The target was an anti-sigma factor antagonist from Actinomadura, or possibly a single domain of that protein.

Target sequence: MTSADRPAPPTGLSRERRPGATVVALRGELDMATAPALREALRIALRDPGALVVIDLADVTFCDASGLALLVGTRRRTEREGAAVVLAAPRPHLARLLEISGLDRYFSVHRTVEAAGLAGPGGGSAAA

The binding site lay where an exposed strand near the target's N-terminus ran beside a helix and the loop leading into it. The binder was a nanobody (VHH), numbered sequentially along its chain rather than by an antibody scheme, as was the target.

Starting nanobody: QVQLVESGGGSVQPGESLRLSCQASGRLSSLNRVAWYRQAPGKQRELVARIKSDGRTNYGDSAWGRFTISRDNTRNTVYLQMTSLNVEDTAVYYCNGINRNTGSDIILNMYWGRGTQVTVSS

This is the structural model for those sequences.
Amino acid sequence: MTSADRPAPPTGLSRERRPGATVVALRGELDMATAPALREALRIALRDPGALVVIDLADVTFCDASGLALLVGTRRRTEREGAAVVLAAPRPHLARLLEISGLDRYFSVHRTVEAAGLAGPGGGSAAA
Amino acid sequence: QVQLVESGGGSVQPGESLRLSCQASGRLSSLNRVAWYRQAPGKQRELVARIKSDGRTNYGDSAWGRFTISRDNTRNTVYLQMTSLNVEDTAVYYCNGINRNTGSDIILNMYWGRGTQVTVSS
């Protein structure tokens, strides 16, 4: 079964630790009702994250201003602790929201988690 | 995958009571927390009440003193007993459940029901 054929996952968060990096996969809706629980889950998931955090957005199906604030706050907190944060695989609506809000200049945004990991902890303007 | 189904909504007059039910498709005890949220027209969804698996409860400002959340693990159901209802309680009420495991790759799963309408009108 391909990812295009499966039902949308419930809102949530998964984490995969890798050497020198942590991948967190956000799922579902990022909005005012979900952001508080997601913020707490991100704090837990990103304890001792290594040099790079990749936020995998492939399964994010909705995001509003509260969701964008969640991403910005996560980056601020994580970078104070010495790890770079990059975004991976936003769906078209979220990618456009990042562009309209100007956050595509604030975040380093990549097509895939693999591409994001190869870019490394270089900050917000990796070569496309 | 957990499904949450709300019931018990309806139309009542100010001062009356209603009990909402949220039935889980799997074991209710596997959810770390179950909560009721509500959303009135033109407003943001807000917390009404929550109950953790250990029985501890918290209430939102709008519900304090008038509503009681409880759970029945044998019926896989969480209840919201609402008393002294007023027109400001008119909203869609949503059941929300969280499964959390800090020792695994899955940090959070969050489930929402489709909601049940409560209407308070004179």

In the starting model, the binder's CDR3 ran along the target's strand, making backbone hydrogen bonds with T11, L13 and R15. Binder framework residues Q44, R45 and W112 rested against the target's loop at M32 and A33. All structures and outcomes described here were computed, not measured.

## Variant 1: L108P

Under L108P, predicted binding to the target was far worse. The binder's L108, in CDR3, had nestled against target G12, A37, L38 and A41, while its backbone hydrogen-bonded with L13 and R27. With proline, the binder could not be placed reliably. Proline lacks an amide hydrogen and restricts the backbone, so it probably disrupted the strand pairing as well as removing leucine's bulk.

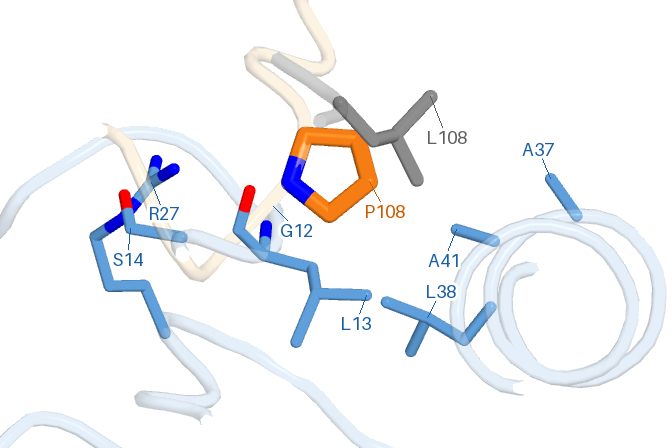
L108P, laid onto the earlier design's pose near target G12, L13, R27, A37, L38 and A41, with the old side chain gray, the new one orange and target residues blue. The close-ups each come from a single predicted structure, whose polar contacts are dashed; only those that persist from model to model count as bonds in the text.

## Variant 2: I98W and M110S

Judged against the best design so far, still the starting one, I98W with M110S greatly diminished predicted binding. Both positions were in CDR3. I98 had only grazed target A37, whereas M110 had paired its backbone with T11 and lain against T11 and T34. No dependable pose emerged. Tryptophan may have been too bulky, or serine too small and polar, but the swaps were not tested separately.

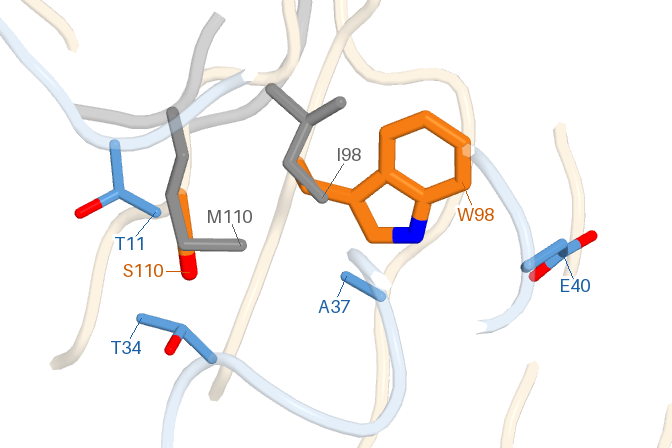
I98W and M110S with target T11, T34, A37 and E40.

## Variant 3: Y111F

The Y111F variant was predicted to bind about as tightly as the starting design. The binder's Y111, at the end of CDR3, had leaned on target P10, while phenylalanine made no persistent contact with the target. Neither the hydroxyl nor steady contact with P10 seemed essential, and the swap was not kept.

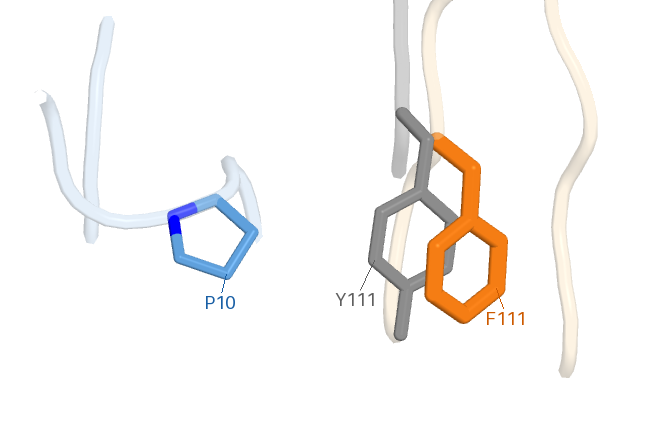
Y111F beside target P10.

## Variant 4: Y111K

Under Y111K, the modelled interface became much weaker. A flexible, positively charged chain replaced the ring that had met target P10, and the binder's placement became uncertain. Since phenylalanine had been tolerated without steady contact, the ring may have mattered for supporting the binder's own loop.

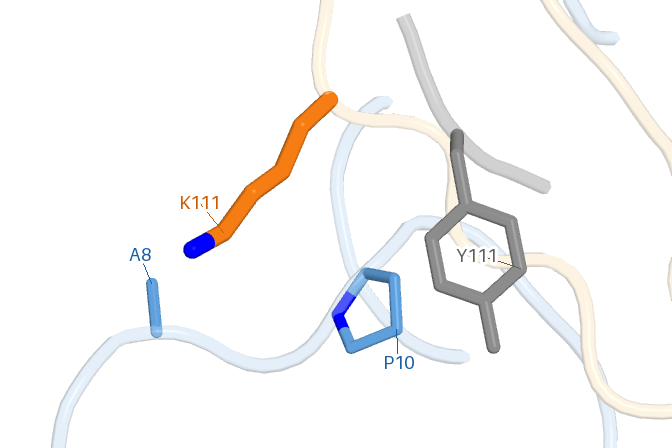
Y111K, laid onto the earlier design's pose, with target A8 and P10.

## Variant 5: Y111D

Y111D left the binder's predicted hold on the target far looser. With a short, acidic side chain in place of the ring beside target P10, there was again no trustworthy pose. Both charges had fared badly, which suggested that position 111 preferred a large, uncharged aromatic residue.

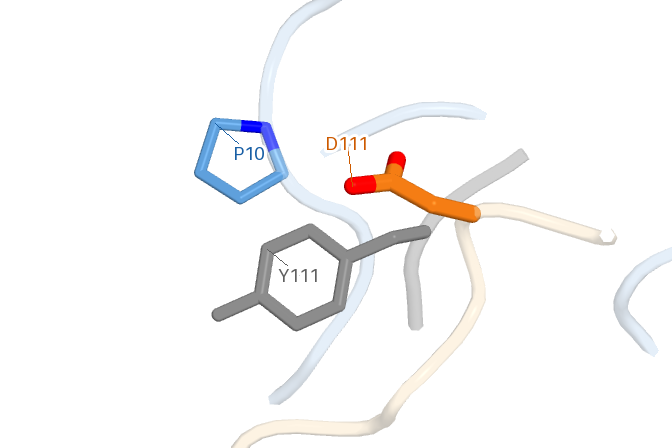
Y111D beside target P10.

## Variant 6: N109S

Once N109S was introduced, the predicted interaction stayed essentially unaltered. The binder's N109, in CDR3, had hydrogen-bonded to target R27, whereas the shorter serine only brushed T11, G12 and R27. Elsewhere, binder D105 settled against R15. The lost hydrogen bond was apparently either minor or compensated, and the starting design remained the best so far.

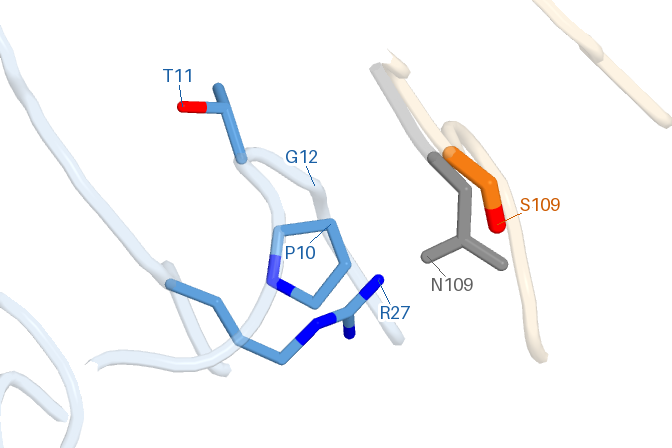
N109S with target P10, T11, G12 and R27.

## Variant 7: R100K and D105E

Under R100K and D105E, predicted binding was largely unaffected. Both CDR3 swaps preserved charge. R100 had skimmed target A37 and E40, and lysine found no lasting contact. D105 had paired its backbone with target R15, which glutamate scarcely reached.

The pose shifted, and binder I107 lost its backbone bond with L13 and its packing against L13 and R15. In exchange, binder R33 formed a salt bridge with target E40, and framework residues Y37 and Q44 met A37 and P36. Gains on the helix seemed to offset losses on the strand, and neither swap was kept.

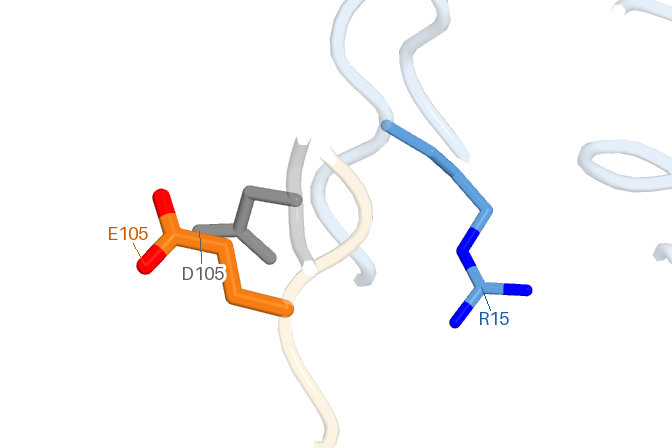
D105E beside target R15.

## Variant 8: L108I and N109D

Judged against the starting design, L108I with N109D greatly improved predicted binding. Isoleucine kept the backbone bonds to target L13 and R27, but its side chain now lay against L13, A41 and I44, where leucine had met G12, A37, L38 and A41. Aspartate turned the hydrogen bond with R27 into a salt bridge and also touched P10. Beta-branched residues favor extended strands and an acid complements arginine, so either swap could have helped.

The pose shifted here too, adding the salt bridge from binder R33 to target E40 and the contacts of binder Y37 and Q44 with the helix. Binder D105 and I107 gave up their backbone bonds to R15 and L13, and I106 paired with R15 instead. Variant 7 had gained the same helix contacts without benefit, so those alone were unlikely to explain the result. Both swaps were carried forward in the new best design so far.

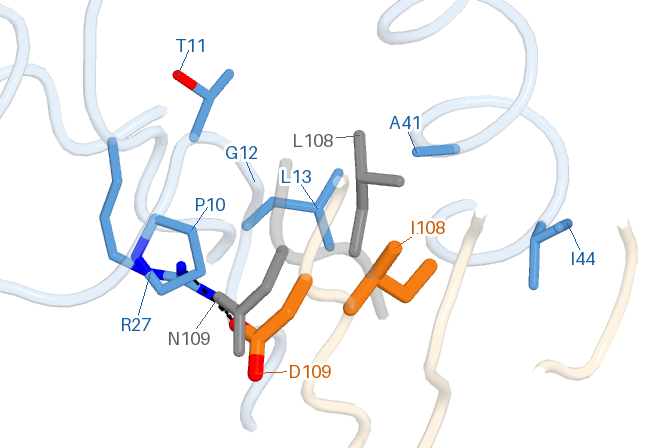
L108I and N109D with target P10, T11, G12, L13, R27, A41 and I44.

## Variant 9: I106V and I107L

The variant carrying I106V and I107L was predicted to bind much less tightly than the best design so far. In CDR3, I106 had both paired with and rested on target R15, while I107 had only lightly touched L13, S14 and R27. The binder adopted a different pose, with V106 pairing with L13 and L107 lying against L13, I44 and A45. Together, these conservative swaps seemed to have moved the loop out of its favorable alignment with the strand.

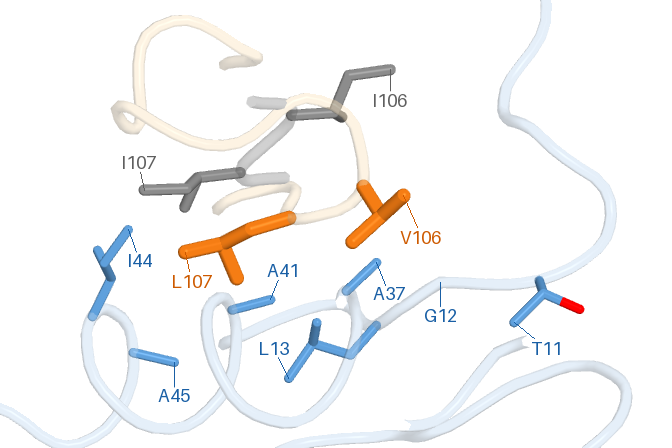
I106V and I107L, with the old binder laid onto the new pose, near target L13, A41, I44 and A45.

## Variant 10: D105I

Under D105I, the computed interface became far weaker. The binder's D105 had sat at the edge of the site, just reaching target R15 and E16. Isoleucine instead lay against T11, G12, A37 and L38 in a different pose, taking over surface that binder M110 had largely covered. A hydrophobic residue at this peripheral position may have encouraged a competing, poorer arrangement.

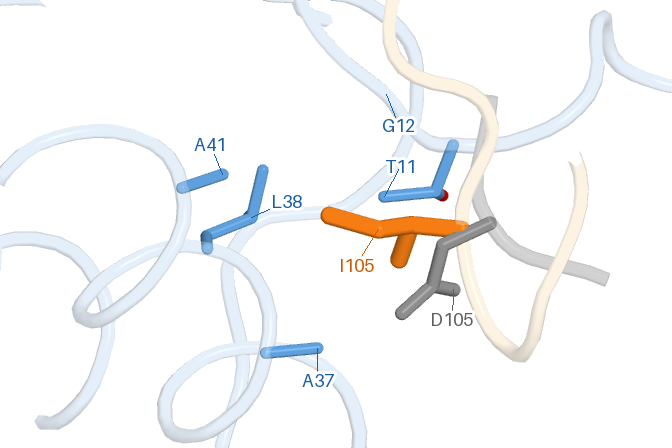
D105I, with the old binder laid onto the new pose, near target T11, G12, A37, L38 and A41.

## Variant 11: S104G and I108L

S104G with I108L left the predicted hold much looser than in the best design so far. S104, in CDR3, had made a backbone hydrogen bond to target R15, which glycine hardly touched. Leucine at 108 left L13 and I44 for its original spot against G12, A37, L38 and A41. The starting backbone bonds of binder D105 and I107 returned, while the framework lost its contacts with target P36 and A37 and its backbone bond with M32.

This happened with D109 still present, hinting that I108 helped set the newer alignment. Glycine's added flexibility could also have been responsible.

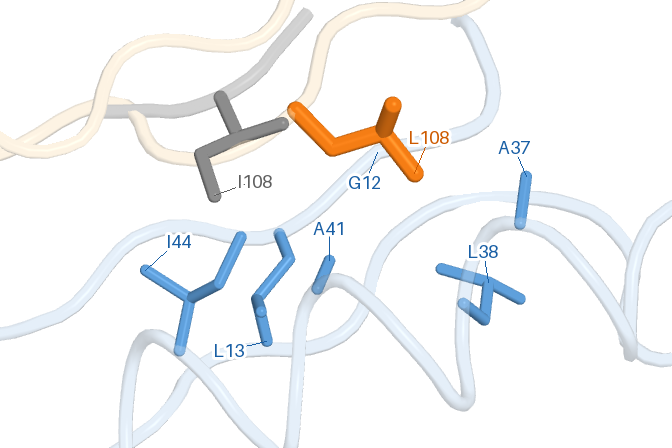
I108L with target G12, L13, A37, L38, A41 and I44.

## Variant 12: I98K

Once I98K was introduced, the predicted interaction weakened sharply. The binder's I98 had been in faint contact with target E40, so a lysine could in principle have formed a salt bridge. Instead the pose changed, and K98 lay against A126 in the target's C-terminal tail, hydrogen-bonding to its backbone. The original site probably could not accommodate a charge at this position.

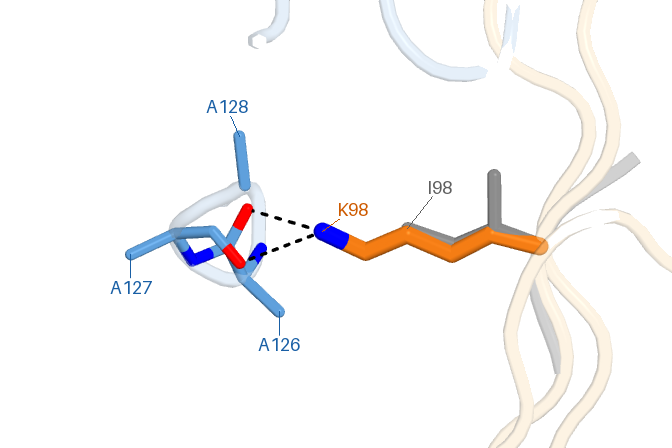
I98K, with the old binder laid onto the new pose, near target A126, A127 and A128.

## Variant 13: D105L and Y111F

Under D105L and Y111F, predicted binding was far worse. D105 had been loosely adjacent to target R15 and E16, and Y111 had rested on P10. The variant yielded no reliable pose. Y111F had been neutral in the starting design and D105I harmful in this one, so leucine at 105 was the likelier cause, although it was not tested alone.

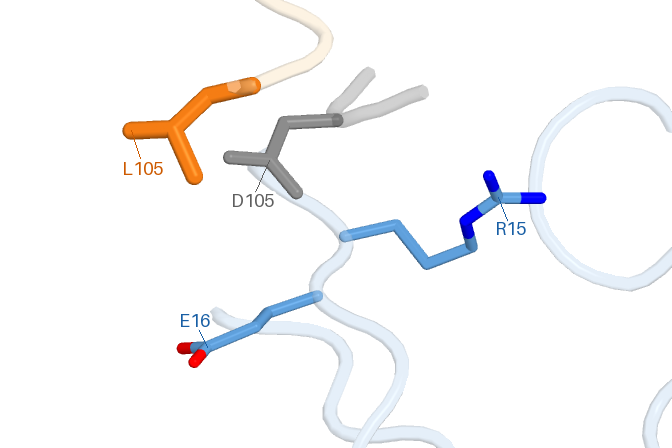
D105L, laid onto the earlier design's pose, with target R15 and E16.

## Variant 14: M110L

Judged against the best design so far, M110L improved predicted binding. Like methionine, leucine paired its backbone with target T11 and sat against T11, A37 and L38. Elsewhere, binder R50 in CDR2 gained packing against E40. The unchanged contacts at 110 did not explain the gain, though a less flexible hydrophobic side chain may have fitted more snugly. The swap was carried forward.

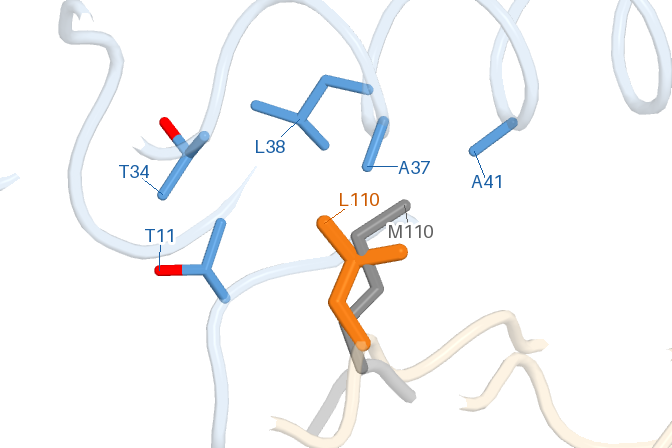
M110L with target T11, T34, A37, L38 and A41.

## Variant 15: R33G

The R33G variant was predicted to bind far less tightly than the best design so far, which now included L110. The binder's R33, in CDR1, had formed a salt bridge with target E40. Glycine made no lasting contact, and the bridge from binder R50 to E40 disappeared too. This pointed to the arginines around E40 as an important anchor, although glycine might also have loosened the binder locally.

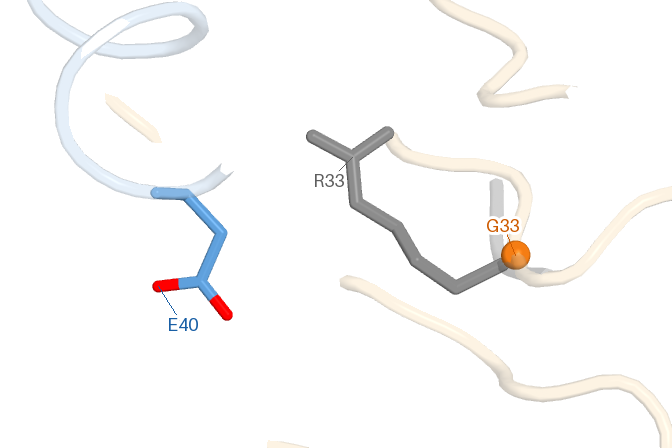
R33G beside target E40.

## Variant 16: I98M

Under I98M, the modelled interface became stronger. The binder's I98 had by then been resting on target E40 alone, while methionine reached across E40, A41 and I44. Its long, unbranched side chain probably followed the helix surface without the charge of lysine or the bulk of tryptophan. The swap was kept.

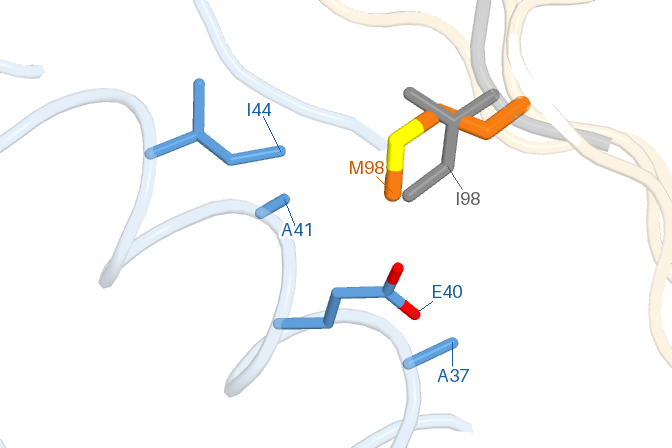
I98M with target A37, E40, A41 and I44.

## The final design and what the target favored

The best design overall was variant 16, which combined I98M, L108I, N109D and M110L. It was predicted to bind far better than the starting nanobody, and its interface was modelled with confidence.

Final sequence: QVQLVESGGGSVQPGESLRLSCQASGRLSSLNRVAWYRQAPGKQRELVARIKSDGRTNYGDSAWGRFTISRDNTRNTVYLQMTSLNVEDTAVYYCNGMNRNTGSDIIIDLYWGRGTQVTVSS

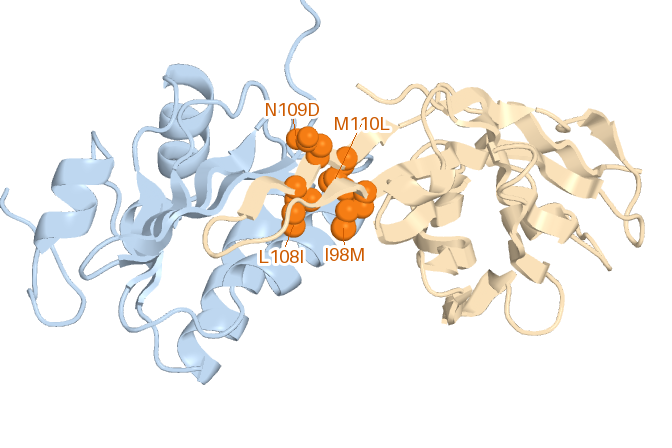
The whole final complex, with the target pale blue, the binder pale orange and the side chains that differ from the start as orange spheres.

The predictions favored a CDR3 that ran as a strand beside the target's own, with binder positions 106, 108 and 110 pairing with target R15, L13 and T11. Hydrophobic side chains covered the adjoining helix: methionine at 98 and isoleucine at 108 toward A41 and I44, and leucine at 110 toward A37 and L38. Complementary charges flanked this core, with binder R33 and R50 at target E40 and binder D109 at target R27, although I108 and D109 were only introduced together. Framework residues Y37, Q44, R45 and W112 completed the interface around target M32, A33, P36 and A37.

The predictions also favored an aromatic residue at binder position 111 and an acidic one at 105. They disfavored proline at 108, lysine at 98, a charge at 111, an aliphatic residue at 105 and the loss of R33. Even conservative swaps at 106 and 107, made together, displaced the loop, so keeping CDR3 aligned with the target's strand appeared to matter more than adding contacts.